# Shaping a nanobody against 4a-hydroxytetrahydrobiopterin dehydratase

The target was 4a-hydroxytetrahydrobiopterin dehydratase from Marinifilum.

Target sequence: MNILLEQGWSEIDSKLIKNYVLSDFTHAIKFINLIAEDAEKVDHHPDIKLYKYKNVRVTLTTHSKRRITEKDISLAKQIDKIFDSIN

Starting nanobody, numbered sequentially along the chain: QVQLVESGGGLVQAGGSLRLSCAASGRTLHLFSIAWFRQAPGKEREFVAAVDVVGDTEYADSVKGRFTISRDNAKNTVFLQMNSLKPEDTAVYYCAATLDDDDLSRPSEYKYWGQGTQVTVSS

Structure prediction before any mutation:
């Protein structure tokens, strides 16, 4: 949890939220598609919002538990790795 | 749970200026669109100004040209610079925050609200 907070994730109302800025629309779409691949592998799916053409907000929570679980924490760390790999 | 705290209110003569500040707990301001609303006694809460997460701004017609909203994510603060103040600007000013970016002028879009700061403009 502390590492995620240092990397720009915030905990709000039992959700992990982070905004990413990609270099352009194509990189934002690529980022989203790479997130989708990992989400499918672990069967755990974030809310993803693309806005202002190159901005992506990722929101993680475990809906069935109404709280942040280790599934959320693990995927958040993986999404940061994806971002670093393409930016 | 996000807490918003306003400051900078007070008594000022007509034609004067005030600068309001809104700070968010936990350094979370950068996630939100932020708006100022105001409410005079016996009136409904009305929209004043908003700034979204990327810095785009919106103003009520009654304040356009006199008020400026700005955000400083490094300071975790949103400011409302109020110039050329008029007695009709007298109200309690509220800072509000939302993760949405639909209709920033509607109070119903905002989940988090500050306690308010009083602004009184004397003639």
């Amino acid at each position: 949890m502390n590492i995620l907070l240092e990397q720009g994730w915030s905990e709000i109302d039992s959700k992990l939220i982070k905004n990413y800025v990609l270099s352009d629309f194509t990189h934002a779409i690529k980022f989203i598609n790479l997130i989708a691949e990992d989400a499918e592998k672990v069967d755990h799916h974030p809310d993803i919002k693309l806005y202002k053409y190159k901005n992506v907000r990722v929101t993680l929570t475990t809906h069935s538990k109404r709280r942040i679980t280790e599934k959320d924490i693990s995927l958040a760390k993986q999404i940061d790795k994806i971002f670093d790999s393409i930016n | 749970q996000v807490q918003l705290v306003e400051s900078g209110g007070g008594l000022v003569q007509a034609g004067g200026s005030l600068r309001l500040s809104c700070a968010a707990s936990g350094r979370t301001l950068h996630l939100f669109s932020i708006a100022w609303f105001r409410q005079a006694p016996g009136k409904e809460r009305e929209f004043v100004a908003a700034v979204d997460v990327v810095g785009d701004t919106e103003y009520a017609d009654s304040v356009k040209g006199r008020f400026t909203i700005s955000r400083d994510n490094a300071k975790n603060t949103v400011f409302l610079q109020m110039n050329s103040l008029k007695p009709e600007d007298t109200a309690v000013y509220y800072c509000a925050a939302t993760l949405d970016d639909d209709d920033l002028s509607r109070p119903s879009e905002y989940k988090y609200w500050g306690q308010g700061t009083q602004v009184t403009v004397s003639s």

Every structure and binding effect described here was predicted by computation, not measured.

## CDR1 and the neighbouring loops

The starting nanobody served as the template, the best design so far. The first candidate mutated L to R at position 31 in CDR1 and D to E at position 56 in CDR2. L31 had rested against target I12 and I17, and D56 had formed a salt bridge with target K52. Relative to the template, the mutations sharply lowered predicted affinity. No reliable pose emerged, but a long, charged arginine may have suited the two isoleucines poorly.

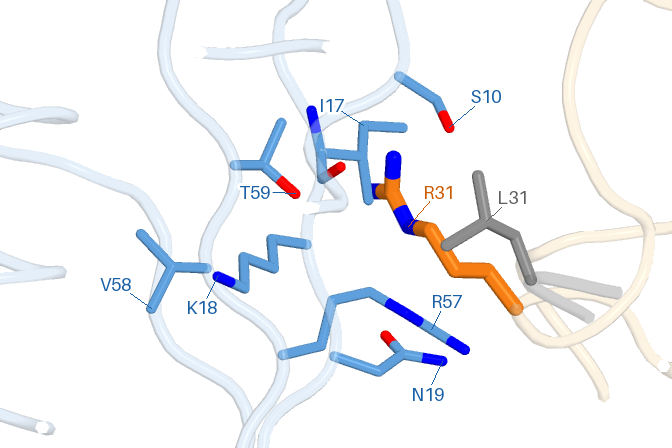
L to R at position 31, overlaid on the template's pose near target I17, N19 and R57, with the old side chain gray, the new one orange and target residues blue. In every panel, a dashed line is a polar contact in that particular model; the text goes by what most predictions agree on, which may be fewer bonds.

The next candidate changed L to F at position 31, beside target I12 and I17, and V to T at position 54, which had touched target K52. Predicted binding was impaired. The binder could not be placed confidently, so crowding by the ring and loss of nonpolar contact remained conjectures.

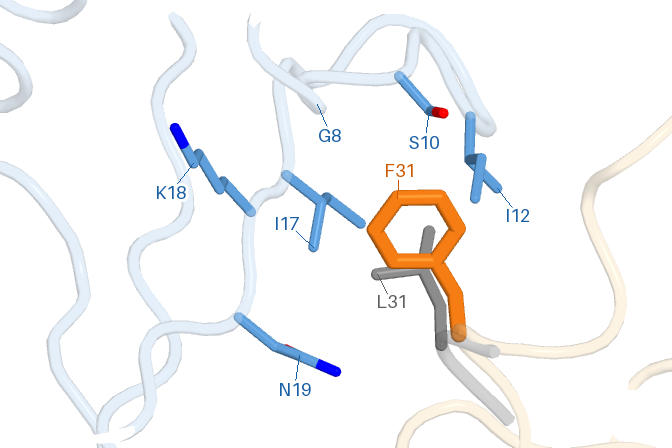
L to F at position 31, with target S10, I12, I17 and N19.

The third candidate combined L to I at position 31 with two CDR3 mutations, L to K at position 99 and D to E at position 101. Both leucines had touched target I17, the L99 backbone had hydrogen-bonded to target R57, and D101 had paired with target K49. Following these mutations, modelled binding was greatly reduced. The geometry was uncertain, though a lysine near target R57 could have been repelled.

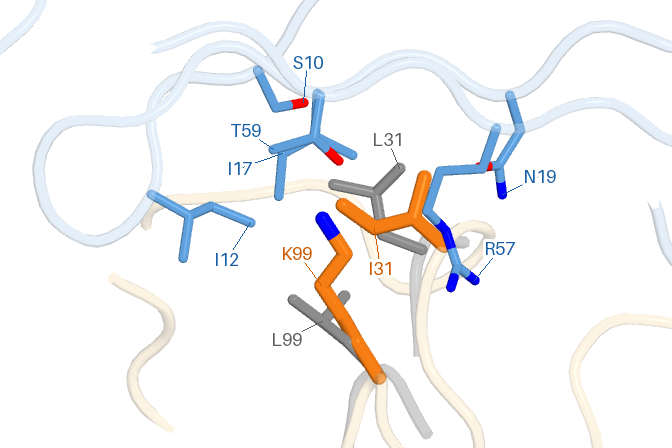
L to I at position 31 and L to K at position 99, overlaid on the template's pose near target I12, I17 and R57.

Then came V to D at position 53, V to D at position 54 and L to Y at position 99. The old side chains had contacted target Y51, K52 and I17, respectively. Carrying these mutations, the binder formed a weaker predicted interaction than the template. Its contacts were unresolved, but two more carboxylates beside binder D52 and D56 may have overloaded CDR2 with negative charge.

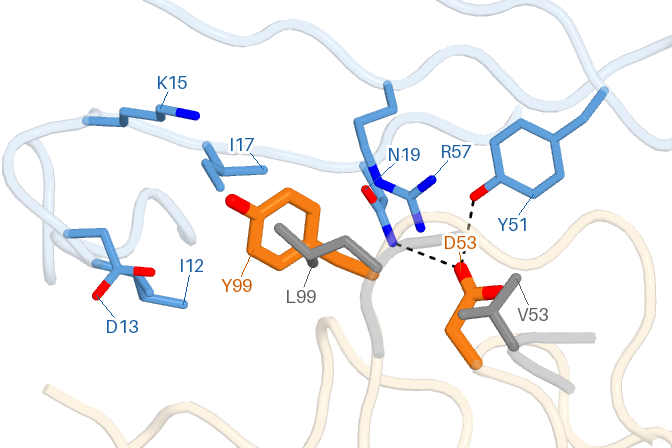
L to Y at position 99 and V to D at position 53, with target I17, Y51 and R57.

A candidate confined to CDR1 mutated T to I at position 28, L to T at position 31 and F to Y at position 32. All three original residues had gathered around target I12. This variant was predicted to bind worse. Without a trustworthy pose the cause was unclear, although the new hydroxyls may have lacked partners beside that nonpolar residue.

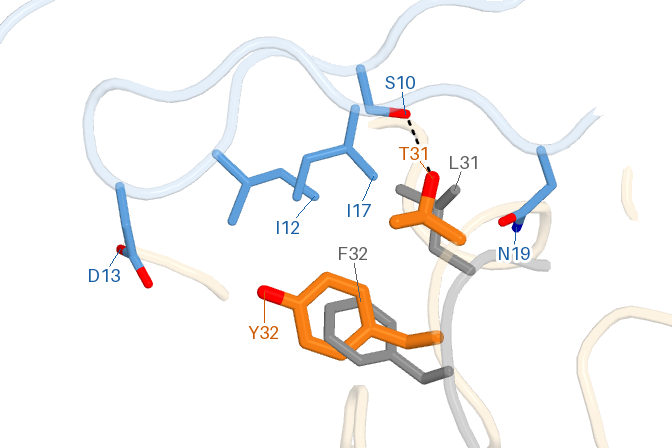
L to T at position 31 and F to Y at position 32, with target I12, D13 and I17.

L to R at position 31 returned, now with F to S at position 32, replacing two side chains that had leaned on target I12. Computed affinity showed a steep decline from the template. No dependable complex was obtained. Serine was probably too small and polar to cover the isoleucine, though the arginine could equally have been responsible.

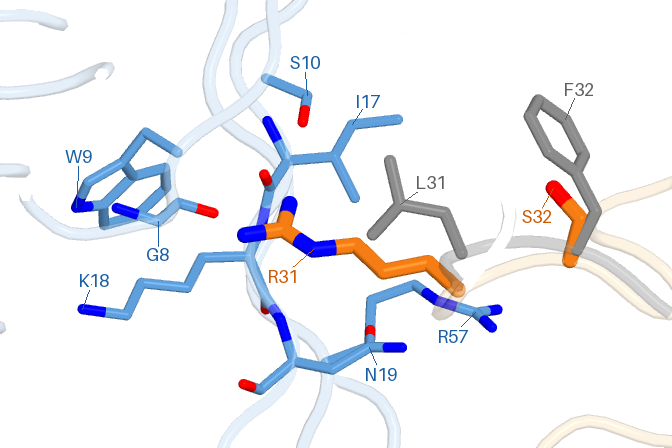
L to R at position 31 and F to S at position 32, overlaid on the template's pose near target S10, I17 and R57.

Another candidate carried L to F at position 31, F to E at position 32 and Y to R at position 112. The first two sites had contacted target I12, while Y112 in CDR3 had hydrogen-bonded to target D13. Against the template, the mutations lowered expected affinity by a wide margin. The pose was unsettled, but burying a carboxylate against target I12 would plausibly have been costly.

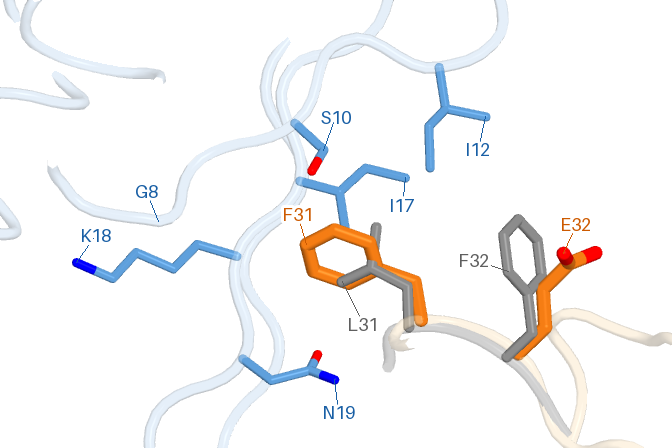
L to F at position 31 and F to E at position 32, with target S10, I12 and I17.

The binder was next changed by L to E at position 31, beside target I12 and I17, and V to W at position 53, beside target Y51. There was essentially no net effect on predicted binding, and the starting design remained the template.

E31 kept both isoleucine contacts, hydrogen-bonded to target S10 and N19, and formed a salt bridge with target R57. W53 spread across target N19, Y51, N55 and R57. The cost of stripping water from glutamate may have offset these additions. Even so, the model showed polar partners within reach of position 31.

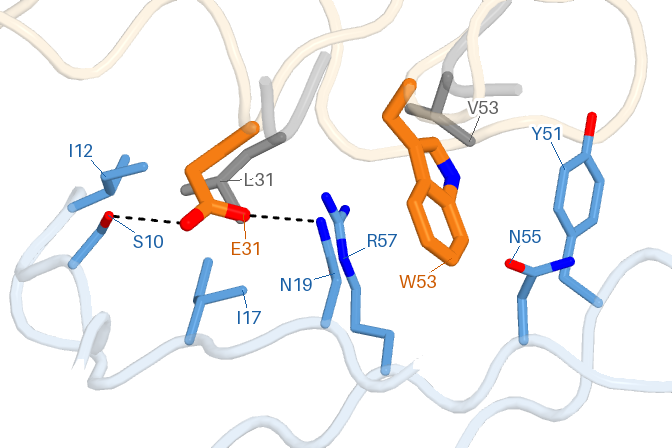
L to E at position 31 and V to W at position 53, with target S10, N19, Y51 and R57.

## CDR3 and the surface around target D13 and I17

The following candidate mutated V to Q at position 54, which had lain against target K52, and K to E at position 111, which had formed a salt bridge with target D13. After these mutations, predicted binding was reduced. New contacts could not be assigned. The reversed charge may have repelled target D13, or glutamine may have fitted less snugly than valine.

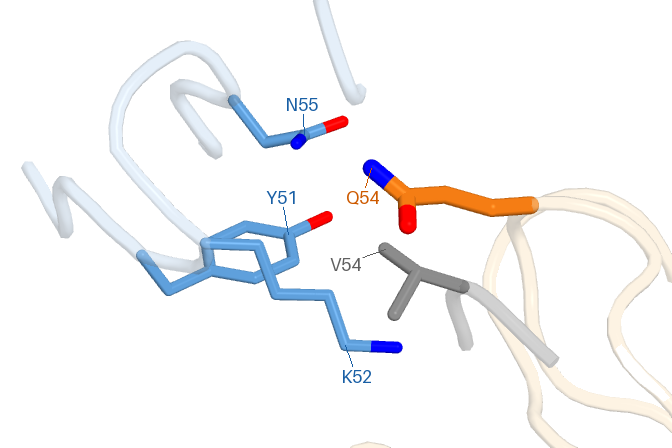
V to Q at position 54, with target Y51, K52 and N55.

Within CDR3, L to T at position 99 was paired with Y to N at position 112. The old side chains had met target I17 and D13, respectively. With this pair, the binder formed a far weaker modelled interaction than the template. No clear pose resulted, but the shorter side chains may have failed to reach their partners.

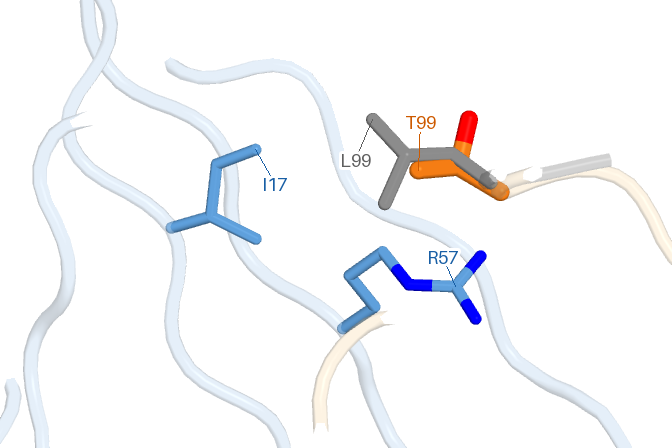
L to T at position 99, with target I17 and R57.

Next were H to W at position 30, L to I at position 31 and L to F at position 99. H30 had only grazed target G8, S10 and N19, while both leucines had contacted target I17. The resulting interface was predicted to bind worse. Its arrangement was uncertain, leaving the bulk of the new rings as just one possible explanation.

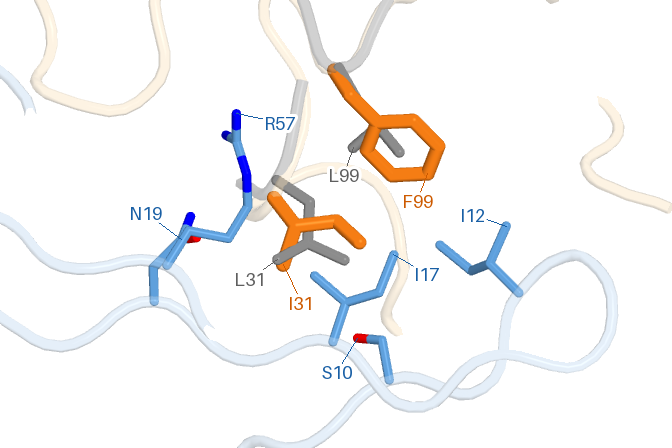
L to I at position 31 and L to F at position 99, with target I12, I17 and R57.

## CDR1 along the target strands

Still on the starting template, a candidate mutated L to N at position 31 and F to L at position 32. L31 had touched target I12 and I17, and F32 had touched target I12. Predicted affinity showed a large improvement, and this candidate became the template.

N31 hydrogen-bonded to the backbone of target G8, I17 and N19 and to the side chains of target S10 and N19. L32 maintained the contact with target I12. Nearby, binder R27 gained contacts with target L5 and S10, and binder H30 bonded to the target G8 backbone. A compact, neutral amide can both donate and accept hydrogen bonds, which probably suited this polar site, although neither mutation was tested alone.

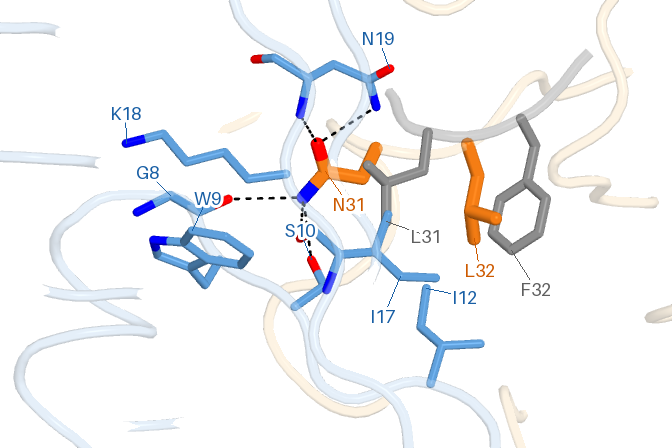
L to N at position 31 and F to L at position 32, with target G8, S10, I12, I17 and N19.

That template received T to L at position 28, which had touched target I12, and E to R at position 109, which had no stable target partner. Predicted binding was enhanced, and both mutations were carried forward.

L28 still lay against target I12, and R109 made no lasting contact. Binder Q1, V2 and R27 lost contacts with target D13, I12 and L5, respectively. Leucine may have covered the isoleucine better than threonine, but the contacts alone did not explain the gain.

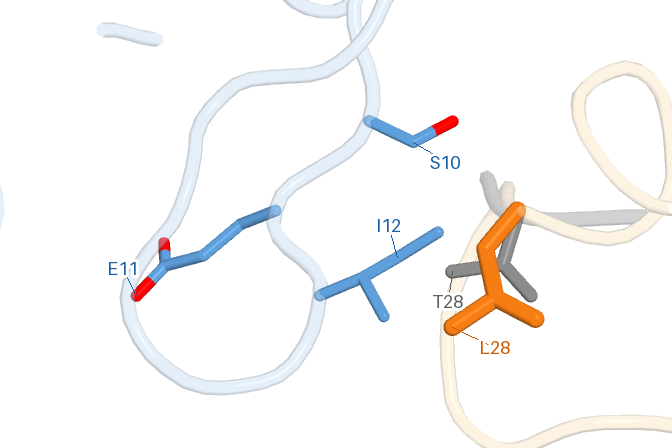
T to L at position 28, with target S10, E11 and I12.

## CDR2 and target K52

The next candidate mutated L to P at position 28, against target I12, and D to S at position 56, a salt-bridge partner of target K52. Following these mutations, computed binding was greatly reduced.

P28 merely brushed target S10, and S56 made a hydrogen bond to target K52 in place of the ion pair. Binder R27 traded its bond with target S10 for one to the target E11 backbone, and binder V53 left target Y51. Proline may have reshaped CDR1 while serine weakened the electrostatic attraction.

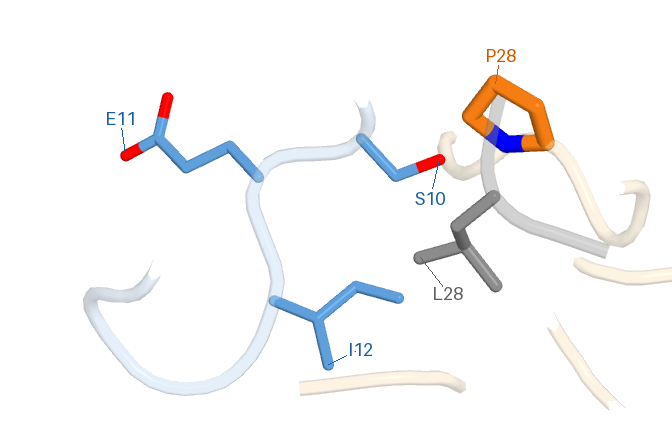
L to P at position 28, with target S10, E11 and I12.

Another candidate combined S to N at position 33, D to E at position 52 and K to S at position 111. S33 had lacked a consistent partner, whereas D52 and K111 had formed salt bridges with target K52 and D13, respectively. Carrying all three mutations, the binder formed a stronger predicted interaction and became the template.

E52 preserved the bridge to target K52, while N33 and S111 held no persistent contacts. Binder V54 gained contact with target K52 and N55 as binder V53 lost target Y51. The longer acid may have let CDR2 settle more favorably, though its contribution was not isolated. The bridge from position 111 appeared dispensable in this setting.

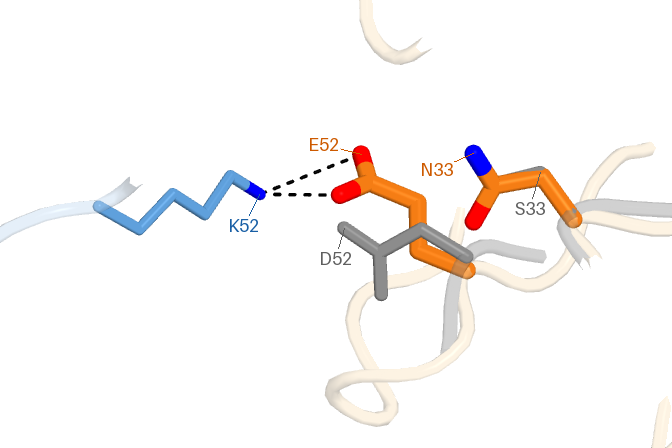
D to E at position 52 and S to N at position 33, with target K52.

## The site between target S10 and N19

This template was mutated by N to D at position 31, L to G at position 99 and Y to I at position 112. N31 had bonded to target G8, S10, I17 and N19, L99 had engaged target I17 and R57, and Y112 had held target D13. The variant was predicted to bind far worse. It gave no reliable pose. Aspartate's side chain cannot donate hydrogen bonds, glycine offers no side chain to pack, and isoleucine lacks a hydroxyl, so any of the three could have contributed.

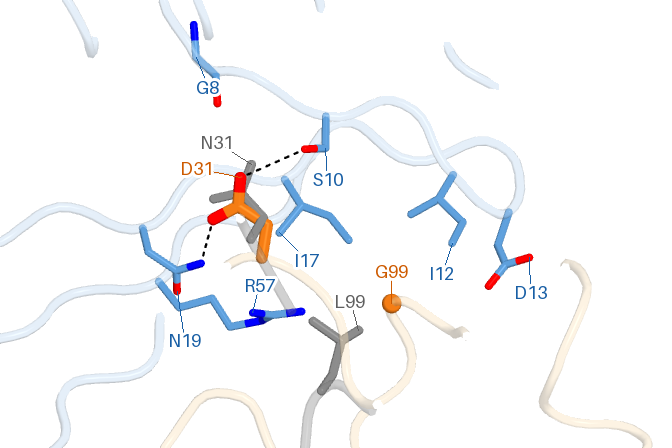
N to D at position 31 and L to G at position 99, with target S10, I17, N19 and R57.

L to T at position 28 and N to L at position 31 restored two starting residues. L28 had covered target I12, and N31 had made the hydrogen bonds around target S10 and N19. Expected affinity showed a large decline from the template.

T28 still touched target I12. L31 lay against target S10, I12, I17 and K18, and its backbone bonded to target R57. However, the amide's network was gone, and binder L32, V53 and V54 lost contacts with target I12, N19 and N55, respectively. Because L32 was still present, the result suggested that it could not sustain the earlier gain by itself.

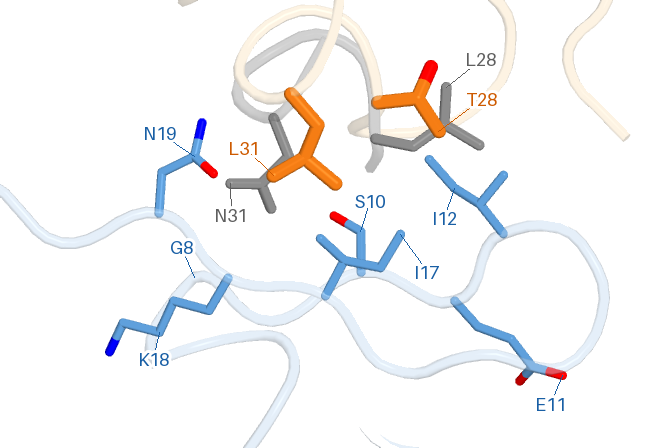
N to L at position 31 and L to T at position 28, with target S10, I12, I17 and N19.

## The interface as a whole

The best design was the template established by the fifteenth candidate, carrying L28, N31, L32, N33, E52, R109 and S111. It was predicted to bind far better than the start, with a confidently modelled interface.

Final sequence: QVQLVESGGGLVQAGGSLRLSCAASGRLLHNLNIAWFRQAPGKEREFVAAVEVVGDTEYADSVKGRFTISRDNAKNTVFLQMNSLKPEDTAVYYCAATLDDDDLSRPSRYSYWGQGTQVTVSS

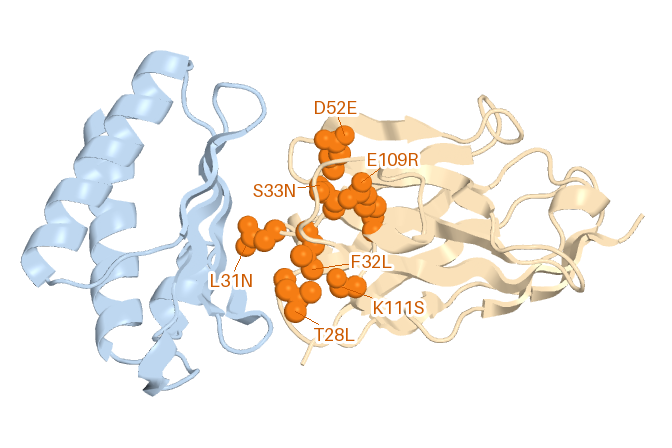
The whole final complex, with the target pale blue, the binder pale orange and side chains that differ from the start as orange spheres.

Since mutations always came in groups, the preferences at single positions were inferences. Above all, the predictions favored asparagine at binder position 31, bonding to target G8, S10, I17 and N19, with leucines at positions 28 and 32 covering target I12. In CDR2 they favored acidic E52 and D56 around target K52, with a small, nonpolar V54 against target Y51, K52 and N55. In CDR3 they favored keeping L99 on target I17, D101 paired with target K49 and R57, and Y112 bonded to target D13.

The predictions disfavored candidates with hydrophobic residues, arginine, threonine or aspartate at position 31, proline at 28, serine or glutamate at 32, or polar residues at 54. Every candidate that replaced binder D56, L99, D101 or Y112 also lost predicted affinity. Overall, the models favored a neutral hydrogen-bonding side chain between target S10 and N19, aliphatic cover for the target's I12 and I17, and acids facing its K49, K52 and R57.